The binder covers a largely hydrophobic surface of a DsrE/DsrF-like family protein from Litorivicinus lipolyticus, formed by helices, a loop and neighboring strands. The binder is a nanobody, with three variable loops (CDR1 to CDR3) on a supporting framework. All structures here are computed, and each binding outcome is a judgment of a modelled interface rather than a measurement.

Target sequence: MIALVISAPWWERSATKAGLDLAMTLASFDLPFELFIQGQACAMQNRNAPKGHPAKALSSLALYGKSAWFTDTPGDWIEGATLVTAADMNARIRACTQVIRL

Starting nanobody: QVQLVESGGGLVQAGASLRLSCAASGSGLNSYNVIMGWYRQAPGKQRELVAAILNVGDITNYADSVKGRFTISRDRAKNMVYLQMNSLKPEDTAVYYCNFKYVTWEERYTSWGQGTQVTVSS

Co-folded model of the target and the binder:
């Protein structure tokens, strides 16, 4: 299982785009992976993301068969965000065999 | 824009080894979100993923049916991707295709090779 962990601040547009582009590519290859959105990246899950912001692509993951991910920060997030504790997130990441951190 | 040429297929007996090669040419070969892989298609079956290698970190993934027997690797300087196939079984008989793919919000790009036949006799 591949863990894709996105923790770069959401305002860093290039890092946000790179993480979401990689997630879409993994899904298109039918590769199993878990997606984790941590810390300052969590604001990308905002329902009111600015028009043209790369975070808008997050809601498109369902089109590629990836409709759920884990977040460690509570909020009024878009559909697909599953809130878990930091301890549970770390345990889920440790259960993955390969980890990509962005 | 990306061209893929497979080689290394052939007829072998069960238990033998083969090494497939995929030569990639074109632009964007080193882009961060690129995944390359091998698919195979046996007669009357759907094309299935065998192994994949990500440009980021050279992360690999394998189908359960080939784990421990097949190894995907690459040579970045030569733009080559390899599939080392050990302990071959008759069930591995298929046409093997190299695949290059990336997806962004704006576009999806896929390139396939022409395929190379692998036949494993008992």
């Amino acid at each position: 299982m591949i863990a894709l962990v996105i923790s770069a601040p959401w305002w860093e547009r290039s890092a946000t785009k790179a993480g979401l582009d990689l997630a879409m590519t993994l899904a298109s290859f039918d590769l199993p992976f878990e997606l984790f959105i941590q810390g300052q990246a969590c604001a990308m899950q905002n329902r009111n993301a600015p028009k043209g912001h790369p975070a808008k692509a997050l809601s498109s993951l369902a089109l590629y068969g990836k409709s759920a991910w884990f977040t460690d920060t509570p909020g009024d997030w878009i559909e697909g965000a599953t809130l878990v504790t930091a301890a549970d997130m770390n345990a889920r990441i440790r259960a993955c065999t390969q980890v990509i951190r962005l | 824009q990306v061209q893929l040429v497979e080689s290394g297929g052939g007829l072998v007996q069960a238990g033998a080894s083969l090494r497939l090669s995929c030569a990639a040419s074109g632009s964007g070969l080193n882009s961060y979100n690129v995944i390359m892989g091998w698919y195979r298609q046996a007669p009357g079956k759907q094309r299935e993923l065998v192994a994949a290698i990500l440009n980021v970190g050279d992360i690999t993934n394998y189908a359960d049916s080939v784990k421990g027997r097949f190894t995907i690797s690459r040579d970045r300087a030569k733009n080559m991707v390899y599939l080392q196939m050990n302990s071959l079984k008759p069930e591995d008989t298929a046409v093997y295709y190299c695949n290059f793919k990336y997806v962004t919000w704006e576009e999806r790009y896929t390139s396939w090779g022409q395929g190379t036949q692998v036949t494993v006799s008992s």

Numbering runs sequentially along each chain, without an antibody scheme. Substitutions are always in the binder, and the residues they touch are the target's. Each design is made from and compared with the parent, the best design so far.

What happens with isoleucine 35 to lysine and asparagine 61 to phenylalanine? Ile35 in CDR1 rests against target Thr25, Leu26, Phe29 and Leu31, and Asn61 in CDR2 touches Leu31.

Prediction: Affinity is expected to be much lower, and no reliable binding arrangement emerges. Burying a charge among hydrophobic residues is a likely cost, though the bulky phenylalanine may contribute.

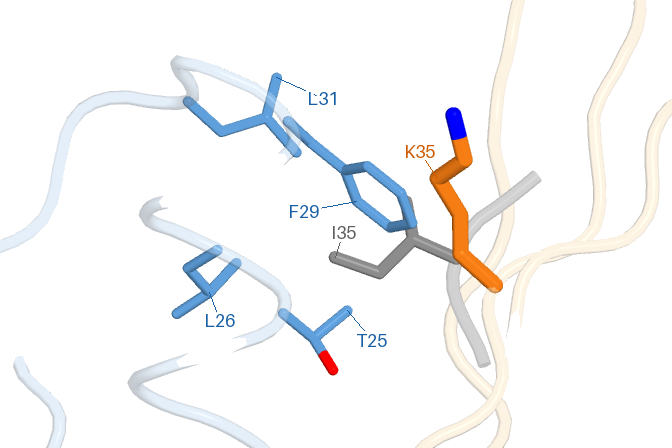
Isoleucine 35 to lysine, with the old side chain gray, the new one orange, and target Thr25, Leu26, Phe29 and Leu31 blue. Here and below, any dashes link polar atoms that lie close in one sampled model; the discussion ignores those that don't recur across predictions.

What follows from leucine 54 to phenylalanine, tyrosine 102 to phenylalanine and arginine 108 to serine? Leu54 in CDR2 contacts target Leu26. In CDR3, Tyr102 grazes Thr25 and Arg108 lies against Tyr64.

Prediction: Together they are expected to reduce affinity sharply, leaving the binder's placement uncertain. A rigid ring may not fit where leucine sits, but the three effects cannot be separated.

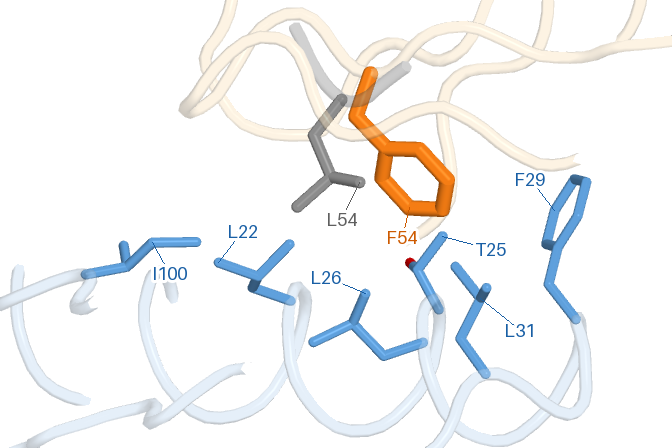
Leucine 54 to phenylalanine, near target Leu22, Leu26 and Ile100.

How do valine 103 to phenylalanine and arginine 108 to isoleucine fare? Val103 in CDR3 nestles among target Met24, Thr25 and Tyr64, with a backbone hydrogen bond to Thr25. Arg108 also touches Tyr64.

Prediction: Modelled affinity is lower, and the new contacts are uncertain. The space around valine may be too small for phenylalanine.

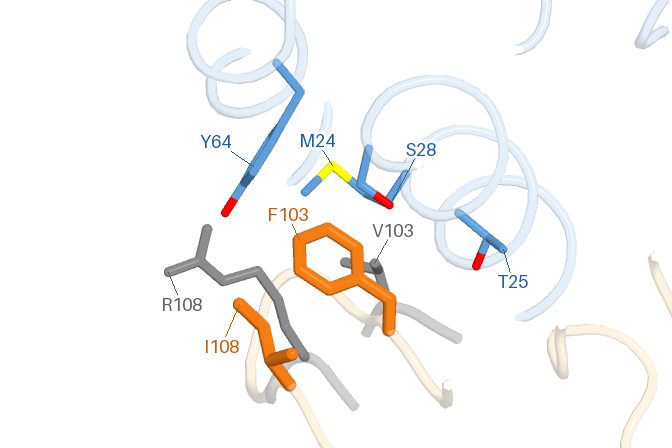
Valine 103 to phenylalanine and arginine 108 to isoleucine, with target Met24, Thr25 and Tyr64.

What about threonine 60 to glutamate, asparagine 61 to aspartate and valine 103 to leucine? Thr60 in CDR2 has a backbone hydrogen bond to target Gln98, Asn61 touches Leu31, and Val103 meets Met24, Thr25 and Tyr64.

Prediction: Computed affinity is far lower, with no dependable model of the complex. New negative charges near a hydrophobic surface could be responsible, as could crowding by the longer leucine.

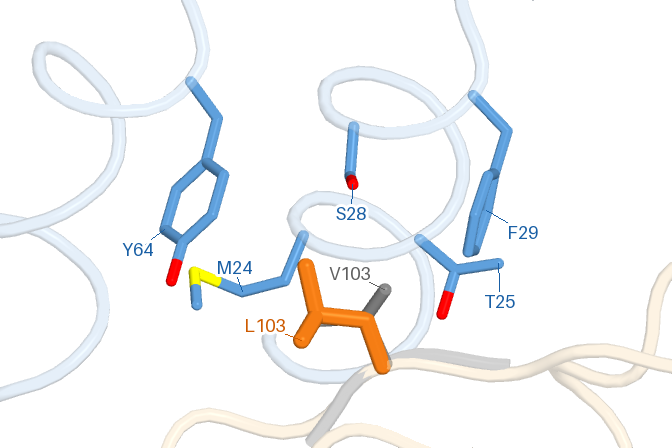
Valine 103 to leucine, beside target Met24, Thr25 and Tyr64.

What do tyrosine 32 to tryptophan and threonine 104 to leucine do? Tyr32 in CDR1 covers target Ala18, and Thr104 in CDR3 touches Asp21.

Prediction: The pair is expected to reduce affinity, and the binder's position is unresolved. Tryptophan may be too large, or leucine a poorer neighbor than threonine for a charged aspartate.

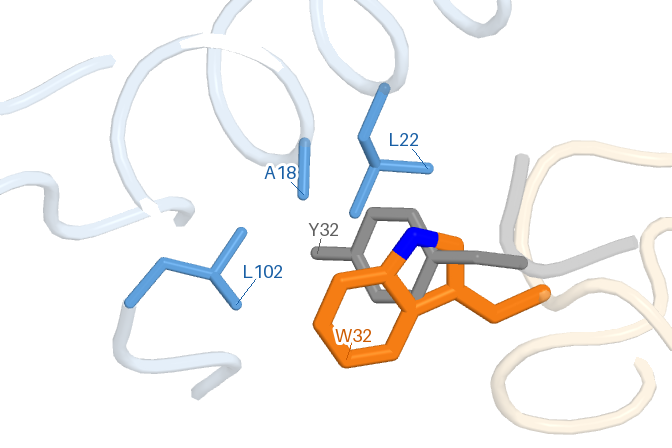
Tyrosine 32 to tryptophan, near target Ala18, Leu22 and Leu102.

What comes of asparagine 33 to histidine and leucine 54 to aspartate? Asn33 in CDR1 lies against target Asp21, and Leu54 against Leu26.

Prediction: Expected affinity is much lower, without a trustworthy pose. Aspartate probably pays to shed water beside a leucine, though histidine may also fit poorly.

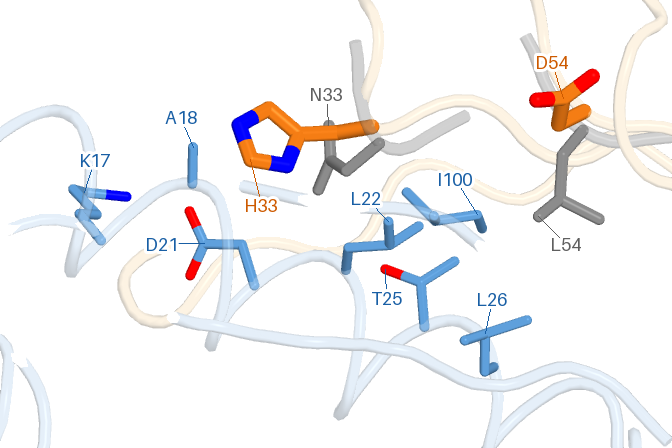
Asparagine 33 to histidine and leucine 54 to aspartate, laid onto the parent's pose near target Asp21 and Leu26.

How does a design with isoleucine 59 to histidine and asparagine 99 to valine compare? Ile59 in CDR2 touches Ile2, Gln98 and Ile100 on the target's strands. Asn99 in CDR3 has no consistent partner.

Prediction: Modelled affinity is higher, and this design becomes the parent. His59 loses Ile2, keeps the other contacts and hydrogen bonds to Gln98, while binder Val99 reaches target Phe29. Either the polar bond or the added hydrophobic contact could explain the gain.

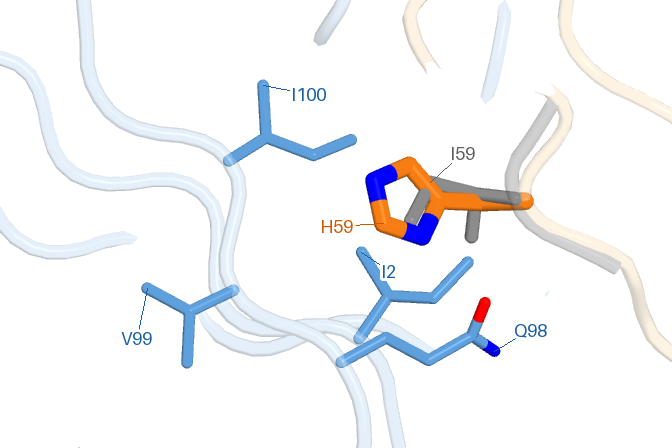
Isoleucine 59 to histidine, beside target Ile2, Gln98 and Ile100.

What happens with isoleucine 35 to lysine and histidine 59 to phenylalanine? Ile35 contacts target Thr25, Leu26, Phe29 and Leu31, while His59 bonds to Gln98 and touches Ile100.

Prediction: These are expected to reduce affinity greatly, and no clear pose emerges. Both designs containing Lys35 fare badly, which points toward its charge. Phenylalanine also cannot make histidine's hydrogen bond.

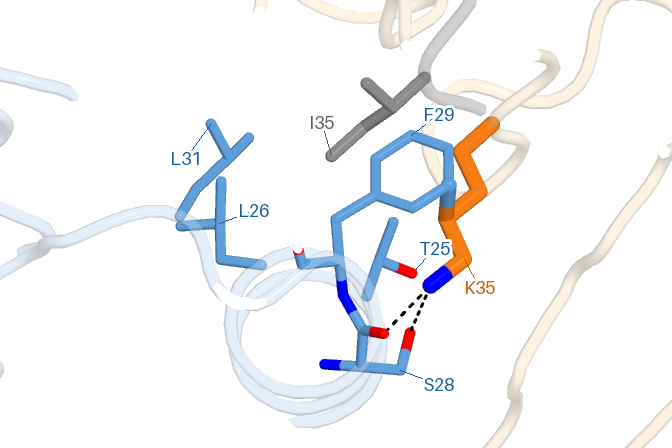
Isoleucine 35 to lysine, among target Thr25, Leu26, Phe29 and Leu31.

What about valine 99 to methionine and valine 103 to phenylalanine? Binder Val99 touches target Phe29, and Val103 sits against Met24, Thr25 and Tyr64.

Prediction: Computed affinity is far lower, and the contacts cannot be assigned. Each enlargement of Val103 accompanies a loss, suggesting a tight site, although none is tested alone.

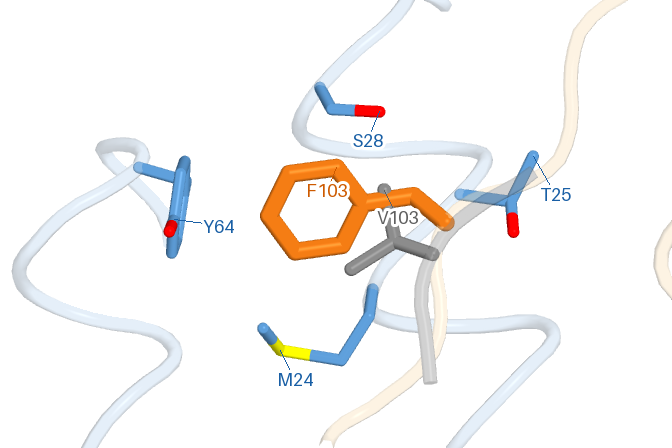
Valine 103 to phenylalanine, near target Met24, Thr25, Ser28 and Tyr64.

What follows from tyrosine 32 to leucine and lysine 101 to methionine? Tyr32 covers target Ala18. Lys101 in CDR3 lies against Ser28 and Phe29 and hydrogen bonds to the Ser28 backbone.

Prediction: The pair is expected to enhance affinity and is carried forward. Leu32 touches target Ala18 and Leu102, Met101 keeps only Phe29, and binder Asn33 gains target Leu22. Binder Ile35, Tyr39 and Leu49 lose Phe29. Nonpolar side chains may suit both sites, but neither substitution can take sole credit.

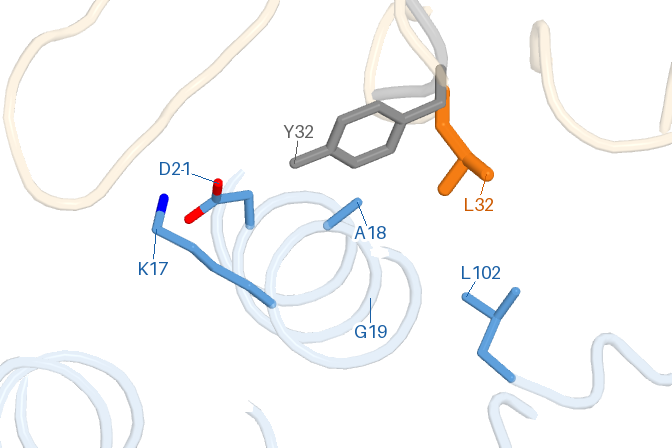
Tyrosine 32 to leucine, beside target Ala18 and Leu102.

What does asparagine 61 to valine do alone? In this parent, Asn61 touches Leu31 and Pro32 in the target's loop.

Prediction: Expected affinity is higher, making this the new parent. Val61 touches only Pro32, so the gain does not come from additional partners. It may reflect removing a polar amide from nonpolar surroundings.

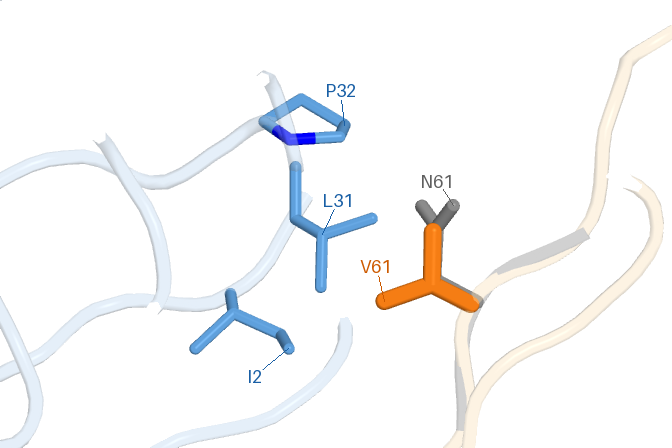
Asparagine 61 to valine, near target Ile2, Leu31 and Pro32.

How do leucine 32 to tyrosine, tyrosine 102 to leucine and arginine 108 to serine fare? Leu32 meets target Ala18 and Leu102, binder Tyr102 skims Thr25, and Arg108 now lacks a stable contact.

Prediction: The combination is expected to reduce affinity. Contacts at all three positions are unchanged, and binder Val103 gains target Ser28, so contacts do not explain the loss.

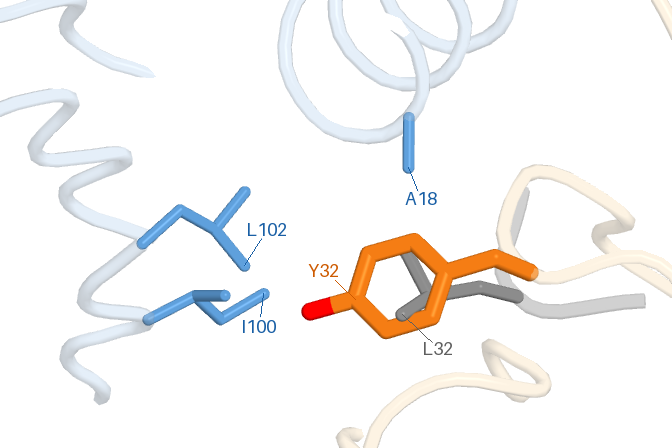
Leucine 32 to tyrosine, with target Ala18, Ile100 and Leu102.

What comes of leucine 32 to asparagine and leucine 54 to asparagine? Leu32 touches target Ala18 and Leu102, while Leu54 now sits among Ile2, Leu22 and Leu26.

Prediction: Modelled affinity is much lower, with no settled placement. Asparagine is near leucine in size, so lost hydrophobicity is the likelier cause than crowding.

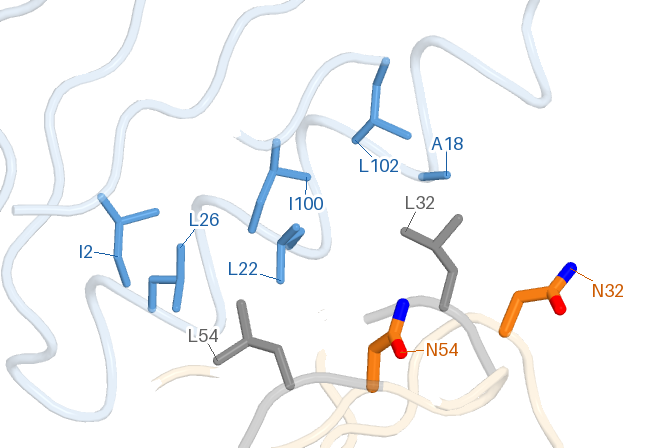
Leucines 32 and 54 to asparagine, near target Ile2, Ala18, Leu22 and Leu26.

What happens with isoleucine 35 to methionine and arginine 108 to histidine? Ile35 rests on target Thr25, Leu26 and Leu31, and Arg108 has no regular partner.

Prediction: This design is expected to reduce affinity sharply. Met35 trades Leu26 for Phe29, and binder Leu54 loses target Ile2. His108 touches and hydrogen bonds to Tyr64, which apparently cannot offset the disturbed hydrophobic packing.

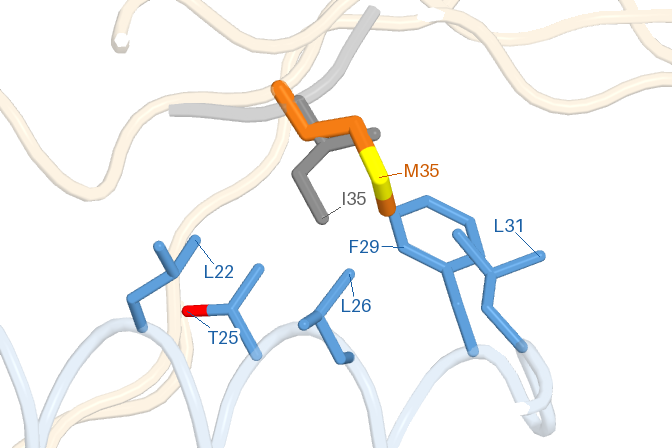
Isoleucine 35 to methionine, among target Thr25, Leu26, Phe29 and Leu31.

What about isoleucine 35 to asparagine and arginine 108 to glycine? Ile35 contacts target Thr25, Leu26 and Leu31, while Arg108 makes no lasting contact.

Prediction: Computed affinity is far lower, and the binder shifts. Asn35 touches Thr25 and Phe29 but neither leucine, and Gly108 has no partner. Binder Tyr39, Leu49 and Ala52 move onto target Phe29, while Leu32 loses Ala18 and Asn33 loses Asp21 and Leu22. Ile35 thus seems to hold CDR1 in place, though glycine's flexibility may matter too.

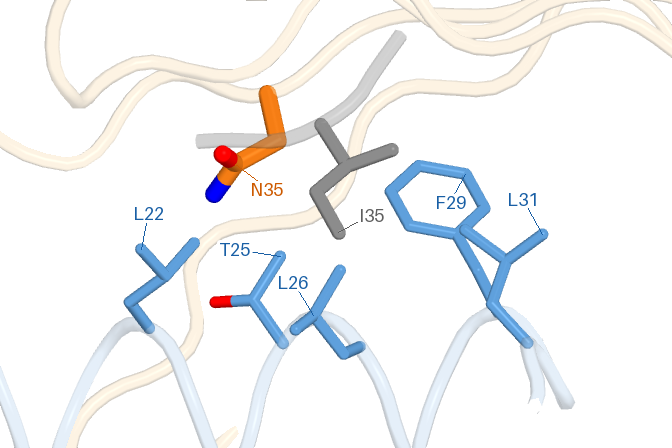
Isoleucine 35 to asparagine, with target Thr25, Leu26, Phe29 and Leu31.

What follows from leucine 54 to isoleucine, histidine 59 to isoleucine and valine 61 to asparagine? Leu54 touches target Ile2, Leu22 and Leu26, His59 meets Gln98 and Ile100, and Val61 meets Pro32.

Prediction: Expected affinity is lower. Ile54 keeps only Leu26, Ile59 gains Ile2 but lacks the hydrogen bond to Gln98, and Asn61 touches Leu31 instead of Pro32. Undoing the favorable Val61 probably contributes, as may the different branching at 54.

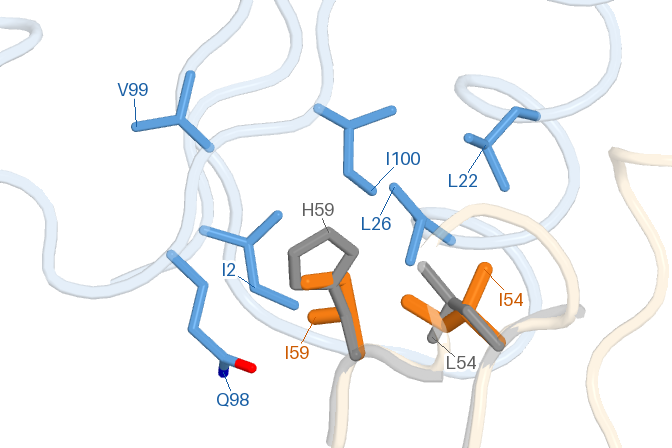
Histidine 59 and leucine 54 to isoleucine, near target Ile2, Leu26, Gln98 and Ile100.

How do tyrosine 102 to arginine, glutamate 106 to arginine and arginine 108 to histidine fare? Binder Tyr102 grazes target Thr25. The other two CDR3 residues lack steady partners here, although Glu106 forms a salt bridge with target Lys17 in the starting design.

Prediction: The three are expected to enhance affinity and pass into the parent. His108 lies against Phe29 and Tyr64, while Arg102 only grazes Thr25 and Arg106 remains free. Packing between rings is a plausible reason, but the altered charge could also help.

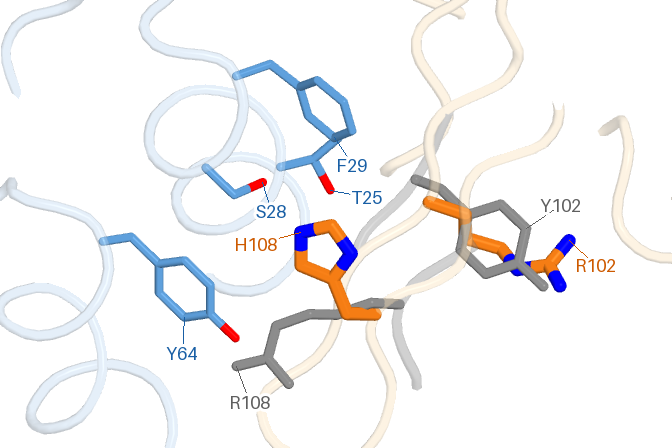
Arginine 108 to histidine and tyrosine 102 to arginine, with target Thr25, Phe29 and Tyr64.

What does asparagine 33 to tyrosine do alone? Asn33 touches target Asp21 and Leu22 and has a backbone hydrogen bond to Thr25.

Prediction: Modelled affinity is much lower, although Tyr33 keeps those contacts. Binder His108 loses target Phe29, binder Tyr39 hydrogen bonds to the Phe29 backbone, and binder Ala52 gains Leu31. The large ring may strain the fit, but the contacts do not clearly explain such a loss.

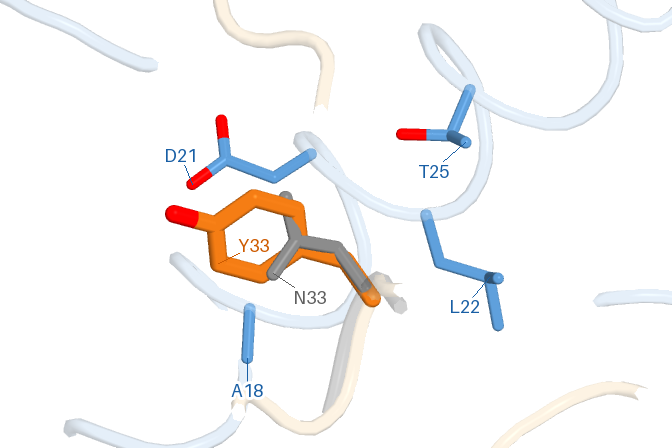
Asparagine 33 to tyrosine, beside target Asp21, Leu22 and Thr25.

What comes of isoleucine 35 to threonine and valine 56 to aspartate? Ile35 now contacts target Leu22, Thr25, Leu26 and Leu31, and Val56 in CDR2 rests on Ile100.

Prediction: The pair is expected to reduce affinity greatly, with no reliable pose. Both put polar groups against hydrophobic residues, which probably costs packing and hydration.

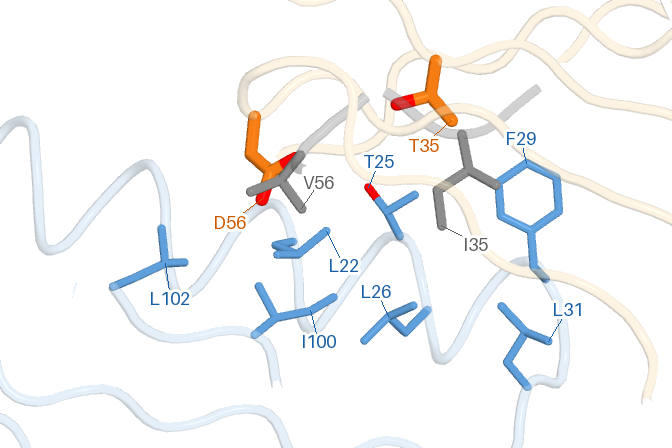
Isoleucine 35 to threonine and valine 56 to aspartate, near target Leu22, Leu26, Leu31 and Ile100.

The best design overall carries Leu32, His59, Val61, Val99, Met101, Arg102, Arg106 and His108, and its predicted affinity is far higher than that of the starting nanobody, with a confidently modelled interface.

Final sequence: QVQLVESGGGLVQAGASLRLSCAASGSGLNSLNVIMGWYRQAPGKQRELVAAILNVGDHTVYADSVKGRFTISRDRAKNMVYLQMNSLKPEDTAVYYCVFMRVTWREHYTSWGQGTQVTVSS

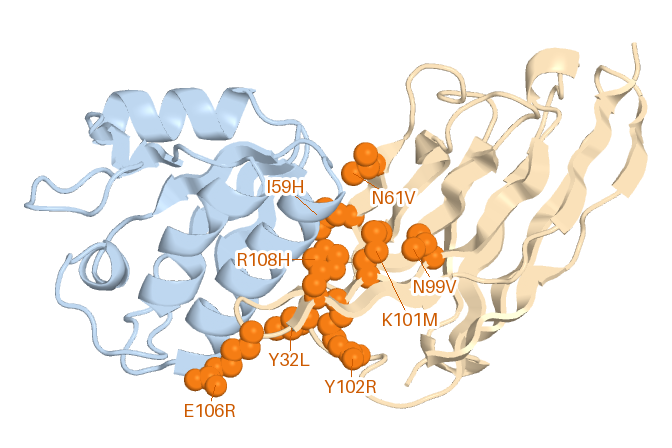
The whole final complex, with the target pale blue, the binder pale orange and side chains that differ from the start as orange spheres.

The predictions favor a binder with an aliphatic center: Ile35, Leu54 and Val56 over the target patch of Ile2, Leu22, Leu26, Leu31 and Ile100. Along the target helix, they favor compact binder residues, Asn33 and Val103, each with a backbone hydrogen bond to target Thr25. Binder Thr104 meets target Asp21, and Trp105, never varied, covers Met24, Lys56 and Ala57.

Around that center, the favored designs place Leu32 on target Ala18, Met101 on Phe29, and His108 on Phe29 and Tyr64, with His59 and Thr60 hydrogen bonding to Gln98. Valine is preferred to asparagine at binder position 61, although it has no steady contact in the final model. It is the only gain tested alone, so the other gains belong to combinations.

The predictions argue against charged or polar side chains at binder positions 35, 54 and 56, and against extra bulk at 33 and 103. Even methionine at 35 and isoleucine at 54 occur only in losing designs, which suggests that this surface needs a matching shape as well as hydrophobicity.